Antibody Fv variants against the bacterial ClpS core domain-containing adaptor protein

Target sequence: MSAPGVLDRPDLDDGKTGRGDHVVVVYDNDANTVDEVMDILILATECSVEEAEMETWEVDNLGKSVVHQADQERCEEVAEIIRTIGIKVEVRQE

Starting Fv: VH: QVQLVQSGAEVKKPGASVKVSCKASGYTFTDYSINWVRQATGQGLEWMGWMLIKFGTAGYAQKFQGRVTMTRNTSISTAYMELSSLRSEDTAVYYCARENKDEENGLFSGMDVWGQGTTVTVSS VL: QSVLTQPPSVSAAPGQKVTISCSGSSSNVGGMIVYWYQQLPGTAPKLLIYSDTSRASGIPDRFSGSKSGTSATLGITGLQTGDEADYYCGTYVFSGGLAIVFGGGTKLTVL

A model of the two together, with the target as the first chain:
Amino acid sequence: MSAPGVLDRPDLDDGKTGRGDHVVVVYDNDANTVDEVMDILILATECSVEEAEMETWEVDNLGKSVVHQADQERCEEVAEIIRTIGIKVEVRQE
Amino acid sequence: QVQLVQSGAEVKKPGASVKVSCKASGYTFTDYSINWVRQATGQGLEWMGWMLIKFGTAGYAQKFQGRVTMTRNTSISTAYMELSSLRSEDTAVYYCARENKDEENGLFSGMDVWGQGTTVTVSS
Amino acid sequence: QSVLTQPPSVSAAPGQKVTISCSGSSSNVGGMIVYWYQQLPGTAPKLLIYSDTSRASGIPDRFSGSKSGTSATLGITGLQTGDEADYYCGTYVFSGGLAIVFGGGTKLTVL
């Protein structure tokens, strides 16, 4: 299988997507591998490999991780993408 | 009553592009994802990509990266797939299909509604 | 060769039973949900089975799905001439991102 593609999000202003009062929280499970979690975090949040490694470590060792902060619509989009691997994810307002 | 109706057959020359439309009715278009799947004559099904309709976000199969673009117009409940730089190997029937969701957890639960298919013939 | 391996054809008489296998790996069939689709001649595919074993709406109980290890099986009992079709298994694959893969398809002939 080739490396993952980048999602096509043509309506997005890249400079404005990282602000807002909502967060995405991902929880540990026994079903997904570390690689699956890392891959989906990079795909959904467009984070660096280093950020995904940290967040995956937090999920595995601390039981959960905040993986994204944005407005509600963006967090809901991110959460829907992450749910595709069958892992528990929530959108919370802070 | 839930329906996906696709645009009509296309004949194209190599190097051209084709854009296939897929109009949804009978359900809330923005609540679901749309997949695109093609099938050459006498061959199996080949997944091309998907779109989260509410957000306009698309993911593409690696084979089609750089040649395929998926879009939608929510005001007319229509999804689109455009394939560029056509070759004879792209001759196929192209389907759109709605991805069903489990109401409790939101996980994808299969392509439960399919369009009728659009035949694209690429010939010199 | 398809990531998911199906026999290219199977046949049986009306009233009999057949099974169609779908062989994959621990990263797809073994770890992900398996779906089955029926494609009657000249038509779009139709969802038969989702979540490995659950029948889609309107699908009679003579169609069944099962999964063991890295192999999934579609069973069809009480074969009818109207069951003559191509059958595809499918699953999600996560290898650096979401993809959907189909088996190569199995042509069922009802003799």

The site on the target is mostly helical. One stretch holds E36, D39, I40 and L43, next to the loop residues A31 to T33. Another runs from the acidic E73, E76, E77 and E80 through I81, R83, T84 and I85 into a loop at G86 and I87.

Binder residues always carry VH or VL, and residues without a prefix belong to the target. Numbering is sequential along each chain and follows no antibody scheme. All structures and binding effects are model predictions, so experiments could show something different. Each candidate is built from and compared with the reference, the best design so far, which at first is the starting Fv.

1. VL Y92W is expected to enhance affinity. The starting Fv cannot be placed reliably on the target, so the tyrosine has no contacts to compare. With tryptophan, this CDR-L3 position rests against T84. The larger ring plausibly offers the threonine a broader surface to pack on. This candidate becomes the reference.

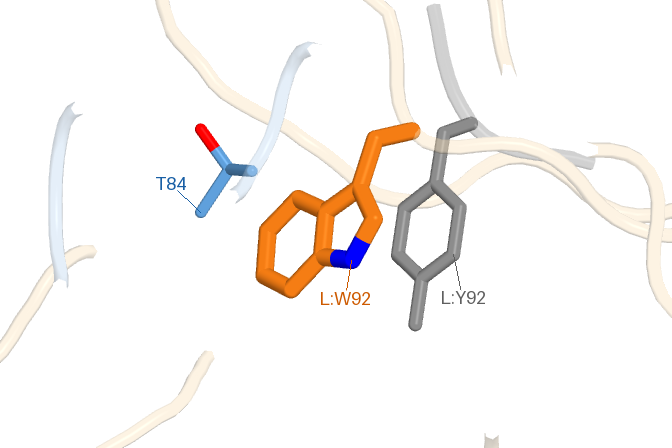
VL Y92W beside target T84, with the old side chain in gray, the new one in orange and the target in blue. Throughout, dashed lines are the polar contacts of just the one model drawn; the description keeps to bonds found in a majority of the models.

2. VH F108P, in CDR-H3, is computed to be strongly favorable. Proline lies against R83 and T84, just as phenylalanine does, and the differences appear elsewhere. VH L107 now packs against R83, VH Y60 against D8 and VL F94 against P4, while VH G106 gives up a backbone hydrogen bond to R83. Proline is compact and restricts the backbone, so it may hold the loop in a shape that seats the whole Fv better. The swap is carried forward.

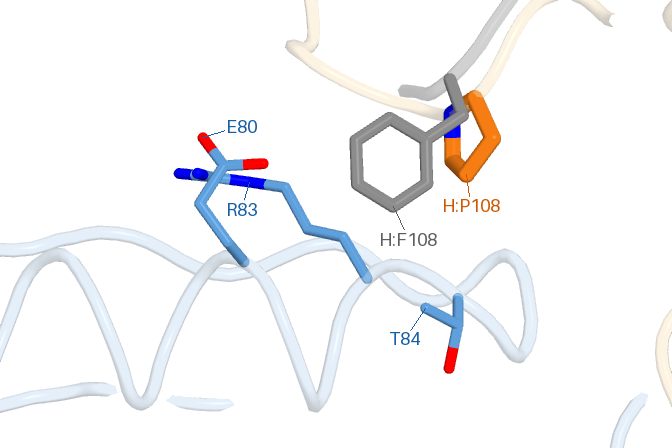
VH F108P with target E80, R83 and T84.

3. Pairing VH P108D with VL S26Y is expected to reduce affinity sharply. Aspartate loses the proline's packing on R83 and T84 and only grazes T84, forming no salt bridge with the arginine. In CDR-L1, VL S26 skims T33 and E36, and the tyrosine skims only E36. VL F94 also leaves P4. Losing the proline is the likelier cause, although the two swaps are not tested apart. The reference stands.

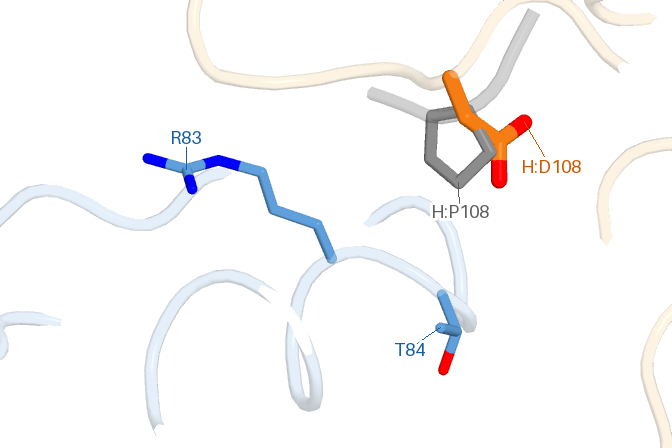
VH P108D with target R83 and T84.

4. VH L52I leaves predicted affinity about the same. Leucine in this CDR-H2 position sits against E80 and I81, whereas isoleucine makes only glancing contact with E77, E80 and I81. The looser fit has no clear cost, which suggests some tolerance in the shape of a nonpolar side chain here. The swap is not kept.

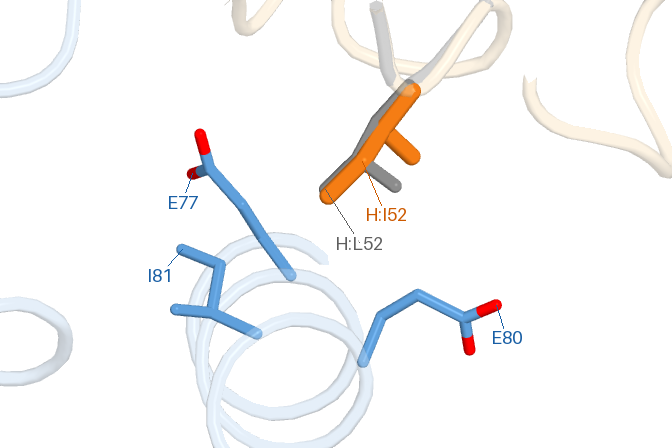
VH L52I with target E77, E80 and I81.

5. Together, VH G56N and VL G31Y are computed to be roughly neutral. VH G56 in CDR-H2 lightly brushes D8, P10 and D11, while asparagine packs against D11 and hydrogen bonds to it. In CDR-L1, tyrosine trades the backbone hydrogen bond between VL G31 and N32 for packing on A31. The salt bridge from VH R72 to D11 disappears, as does the contact of VL M32 with I85. Gains and losses may simply cancel, and the reference is unchanged.

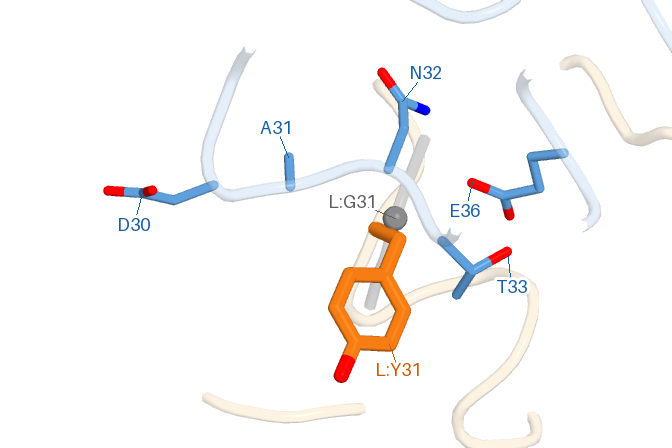
VL G31Y with target D30, A31, N32, T33 and E36.

6. The candidate carrying VH L52H, VH G106E and VL G31N is computed to be strongly unfavorable. It has no dependable binding pose, so its contacts are unknown. In the reference, VH L52 covers E80 and I81, VH G106 lies at the edge of E80 and R83, and VL G31 makes its backbone hydrogen bond to N32. A glutamate near E80 could be repelled, and histidine may replace leucine poorly, but no single swap can be blamed. All three are dropped.

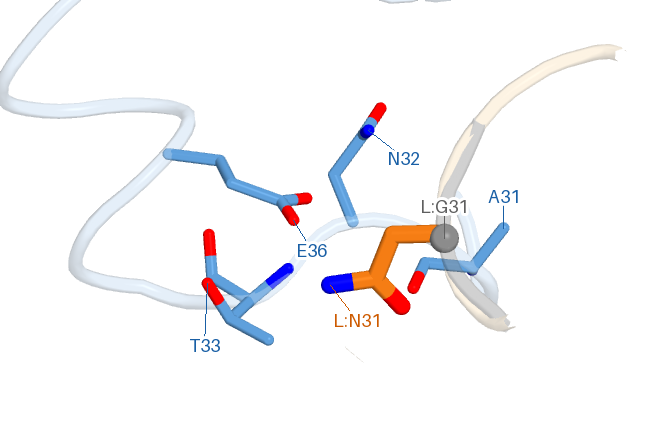
VL G31N overlaid on the reference pose, with target A31, N32, T33 and E36.

7. Combining VH T57D, VL W92T and VL F94Y is expected to reduce affinity greatly. VH T57 hydrogen bonds to E77 and packs against L7 and R9, whereas aspartate presses a negative charge against the like charge of E77. Threonine at VL 92 scarcely reaches T84. Tyrosine at VL 94 meets E36 and I85 in place of P4, D39, I40 and L43. The pose shifts, bringing VH W50 onto L7 but breaking the links from VH L52 to I81, VH R72 to D11 and VL G31 to N32. Charge repulsion and poorer cover of T84 are both plausible causes. None of the swaps is retained.

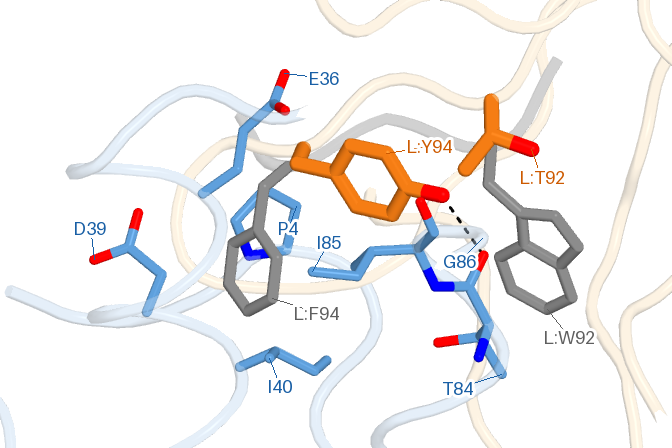
VL F94Y and VL W92T with target P4, E36, D39, I40, T84 and I85.

8. VH P108E with VL W92Y is computed to be highly unfavorable. Glutamate keeps no stable contact with the target, where proline covers R83 and T84. The restored tyrosine still packs against T84, as tryptophan does. VH K101 gains packing on E80, but VH W50 comes off T84, VH L107 off R83 and VL F94 off P4. As in candidate 3, an acid at VH 108 fails to pair with R83, though undoing the tryptophan swap may add to the cost. The reference stays.

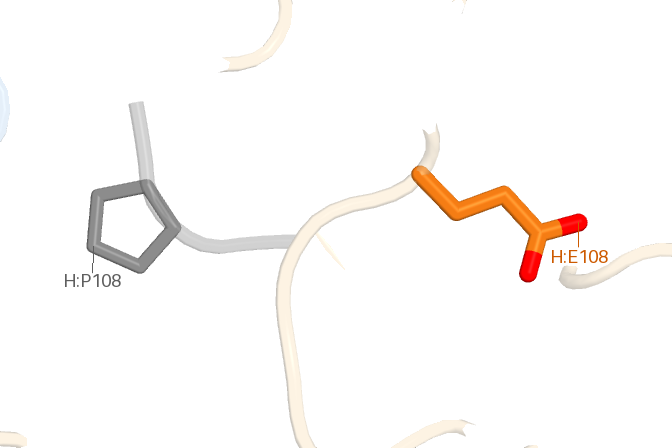
VH P108E, with the reference binder overlaid on the candidate's pose.

9. On its own, VH G59W is expected to reduce affinity. Glycine in this CDR-H2 position only just reaches L7, and tryptophan adds packing against G5 and I81. However, VH L52 loses I81, VH R72 loses its salt bridge to D11, and VL F94 loses P4. The bulky ring appears to win its contacts at the expense of existing ones. Glycine is kept.

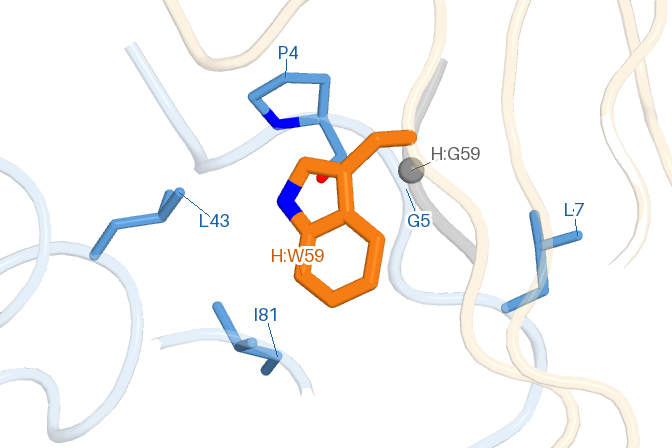
VH G59W with target P4, G5, L7, L43 and I81.

10. The combination of VH P108D, VL G31T and VL L98I is computed to be very unfavorable. No reliable complex emerges, so only the old contacts can be read. VH P108 rests on R83 and T84, VL G31 bonds to N32, and VL L98 in CDR-L3 spans I40, L43 and T84. Another large loss with an acid at VH 108 points toward that swap, but the β-branched threonine and isoleucine may also fit poorly. The candidate is set aside.

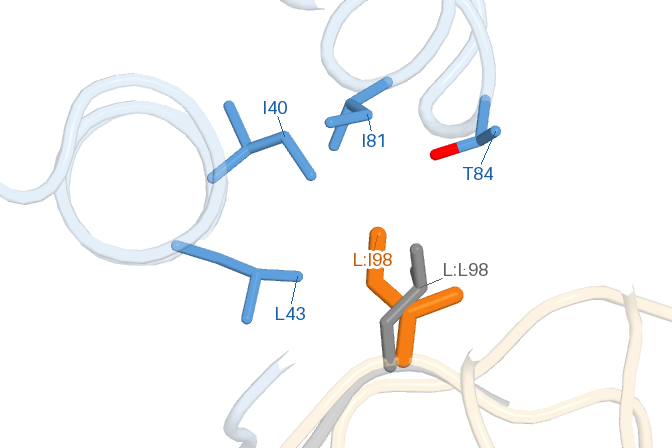
VL L98I with target I40, L43, I81 and T84.

11. VH K54Y, VH F55Y and VL M32L are jointly expected to reduce affinity. Tyrosine at VH 54 exchanges the lysine's salt bridge with E76 for packing on E73. At VH 55, tyrosine keeps E73 and E77 but also loses E76. Leucine at VL 32 makes no lasting contact, where the longer methionine reaches E36 and I85, and the bond from VL G31 to N32 goes too. Both CDR-H2 and CDR-L1 seem to lose grip, and either could account for the result. The reference holds.

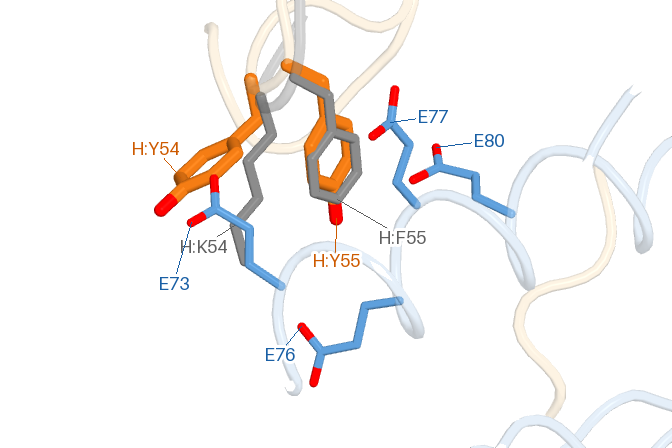
VH F55Y and VH K54Y with target E73, E76, E77 and E80.

12. The single swap VH F55K is computed to be strongly unfavorable. Phenylalanine lies across E73, E76 and E77, and with lysine the Fv can no longer be placed with confidence. A positive charge might seem to suit these glutamates, but their side chains also have nonpolar stems. The result suggests that a flat ring on those stems matters more here than a complementary charge. Phenylalanine stays.

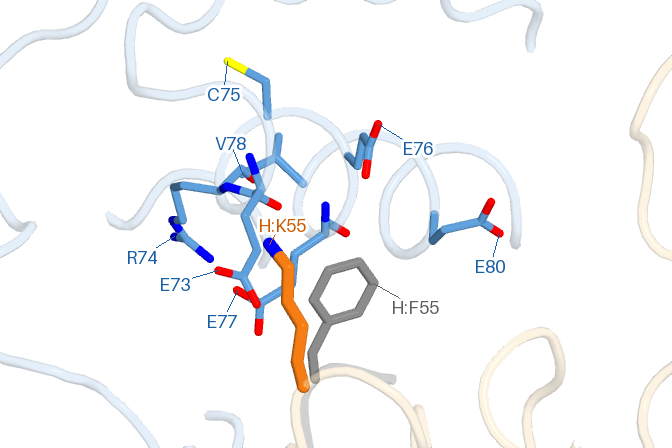
VH F55K overlaid on the reference pose, with target residues including E73, E76, E77 and E80.

13. Two CDR-L1 swaps, VL G31S and VL I33L, are expected to enhance affinity. Serine preserves the backbone hydrogen bond to N32 and adds a hydrogen bond to E36, a natural role for a small hydroxyl beside a carboxylate. Leucine at VL 33 only brushes G86, like the isoleucine it replaces, and VL F94 loses P4. The new bond is the most visible explanation, although serine is not tested alone. Both swaps enter the reference.

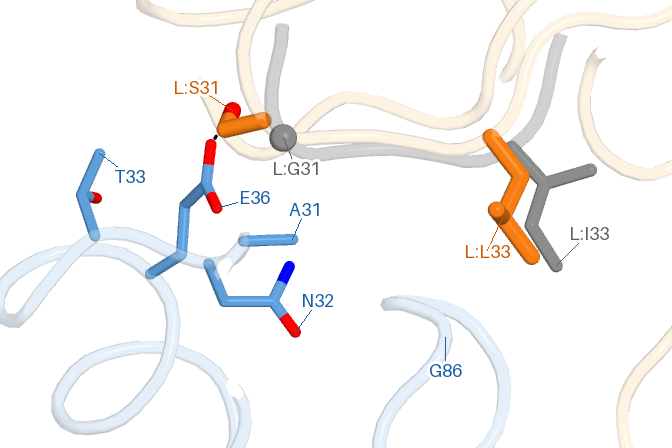
VL G31S and VL I33L with target A31, N32, T33, E36 and G86.

14. A candidate with VH A58T, VL S26T and VL F94V is computed to be favorable. VL F94 contacts D39, I40 and L43, while the smaller valine keeps D39 and I40, gives up L43 and adds E36 and I85. Threonine at VL 26 stays at the fringe of T33 and E36. Threonine at VH 58 loses the alanine's backbone-to-backbone hydrogen bond with D8 and makes no steady contact. VH T57 also leaves L7 and R9, and VH L52 leaves I81. Valine's fit may outweigh these losses, but the contacts do not settle which swap helps. All three are carried forward.

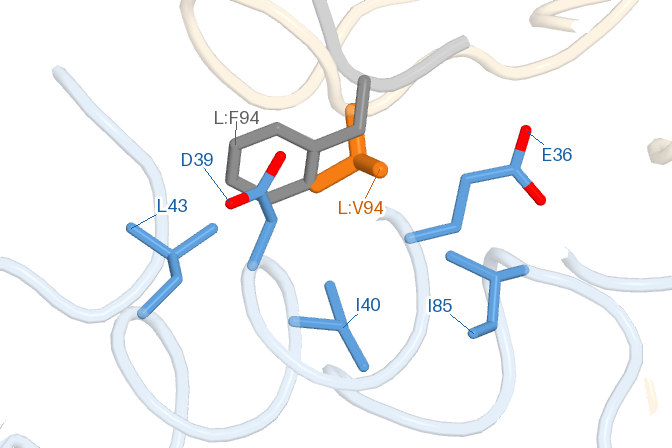
VL F94V with target E36, D39, I40, L43 and I85.

15. Introducing VH W50L, VH L52N and VL W92T is expected to reduce affinity severely. In the reference, both tryptophans press against T84 and VH L52 packs against E80. The candidate yields no trustworthy pose. Removing two large rings from around T84 probably strips away central packing, and the polar asparagine may contribute. The reference is retained.

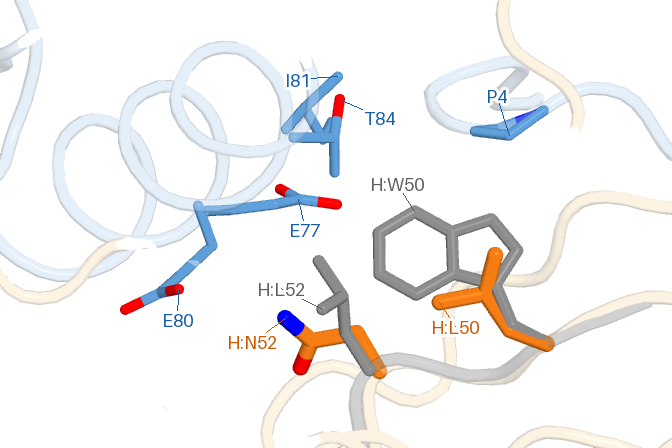
VH W50L and VH L52N overlaid on the reference pose, with target P4, E77, E80, I81 and T84.

The best design overall is candidate 14, which differs from the start by VH A58T and F108P and by VL S26T, G31S, I33L, Y92W and F94V. Together these swaps are expected to enhance affinity greatly, and the interface is predicted with confidence.

Final Fv: VH: QVQLVQSGAEVKKPGASVKVSCKASGYTFTDYSINWVRQATGQGLEWMGWMLIKFGTTGYAQKFQGRVTMTRNTSISTAYMELSSLRSEDTAVYYCARENKDEENGLPSGMDVWGQGTTVTVSS VL: QSVLTQPPSVSAAPGQKVTISCSGSTSNVGSMLVYWYQQLPGTAPKLLIYSDTSRASGIPDRFSGSKSGTSATLGITGLQTGDEADYYCGTWVVSGGLAIVFGGGTKLTVL

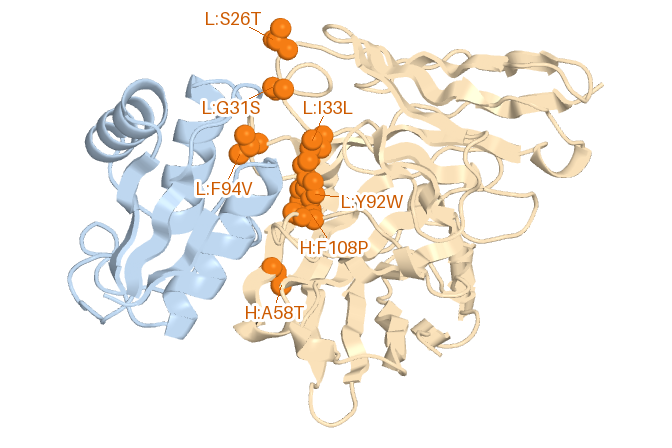
The final complex, with the target in pale blue, the binder in pale orange and the side chains that differ from the start as orange spheres.

The predictions favor a binder that surrounds T84 with nonpolar side chains: tryptophans at VH 50 and VL 92, leucine at VL 98 and proline at VH 108, with VH L107 alongside on R83 and G86. VH P108 and VL W92 have the most direct support, since each improves predicted affinity as a single swap.

Along the acidic helix, the favored arrangement mixes charge with packing. VH K54 and VH K101 form salt bridges with E76 and E80 respectively, VH T57 offers E77 a neutral hydrogen bond, VH L52 rests on E80, and VH F55 lays a ring across the glutamates. Around E36, I40 and I85, the best model uses a small hydrogen bond donor at VL 31, methionine at VL 32 and a compact nonpolar residue at VL 94, though these preferences come from grouped swaps. Several contacts with the target's N-terminal segment appear dispensable.

The predictions argue against lysine at VH 55 and tryptophan at VH 59. With less certainty, because other swaps accompany them, they also disfavor acids at VH 57 or VH 108 and smaller replacements for the tryptophans around T84.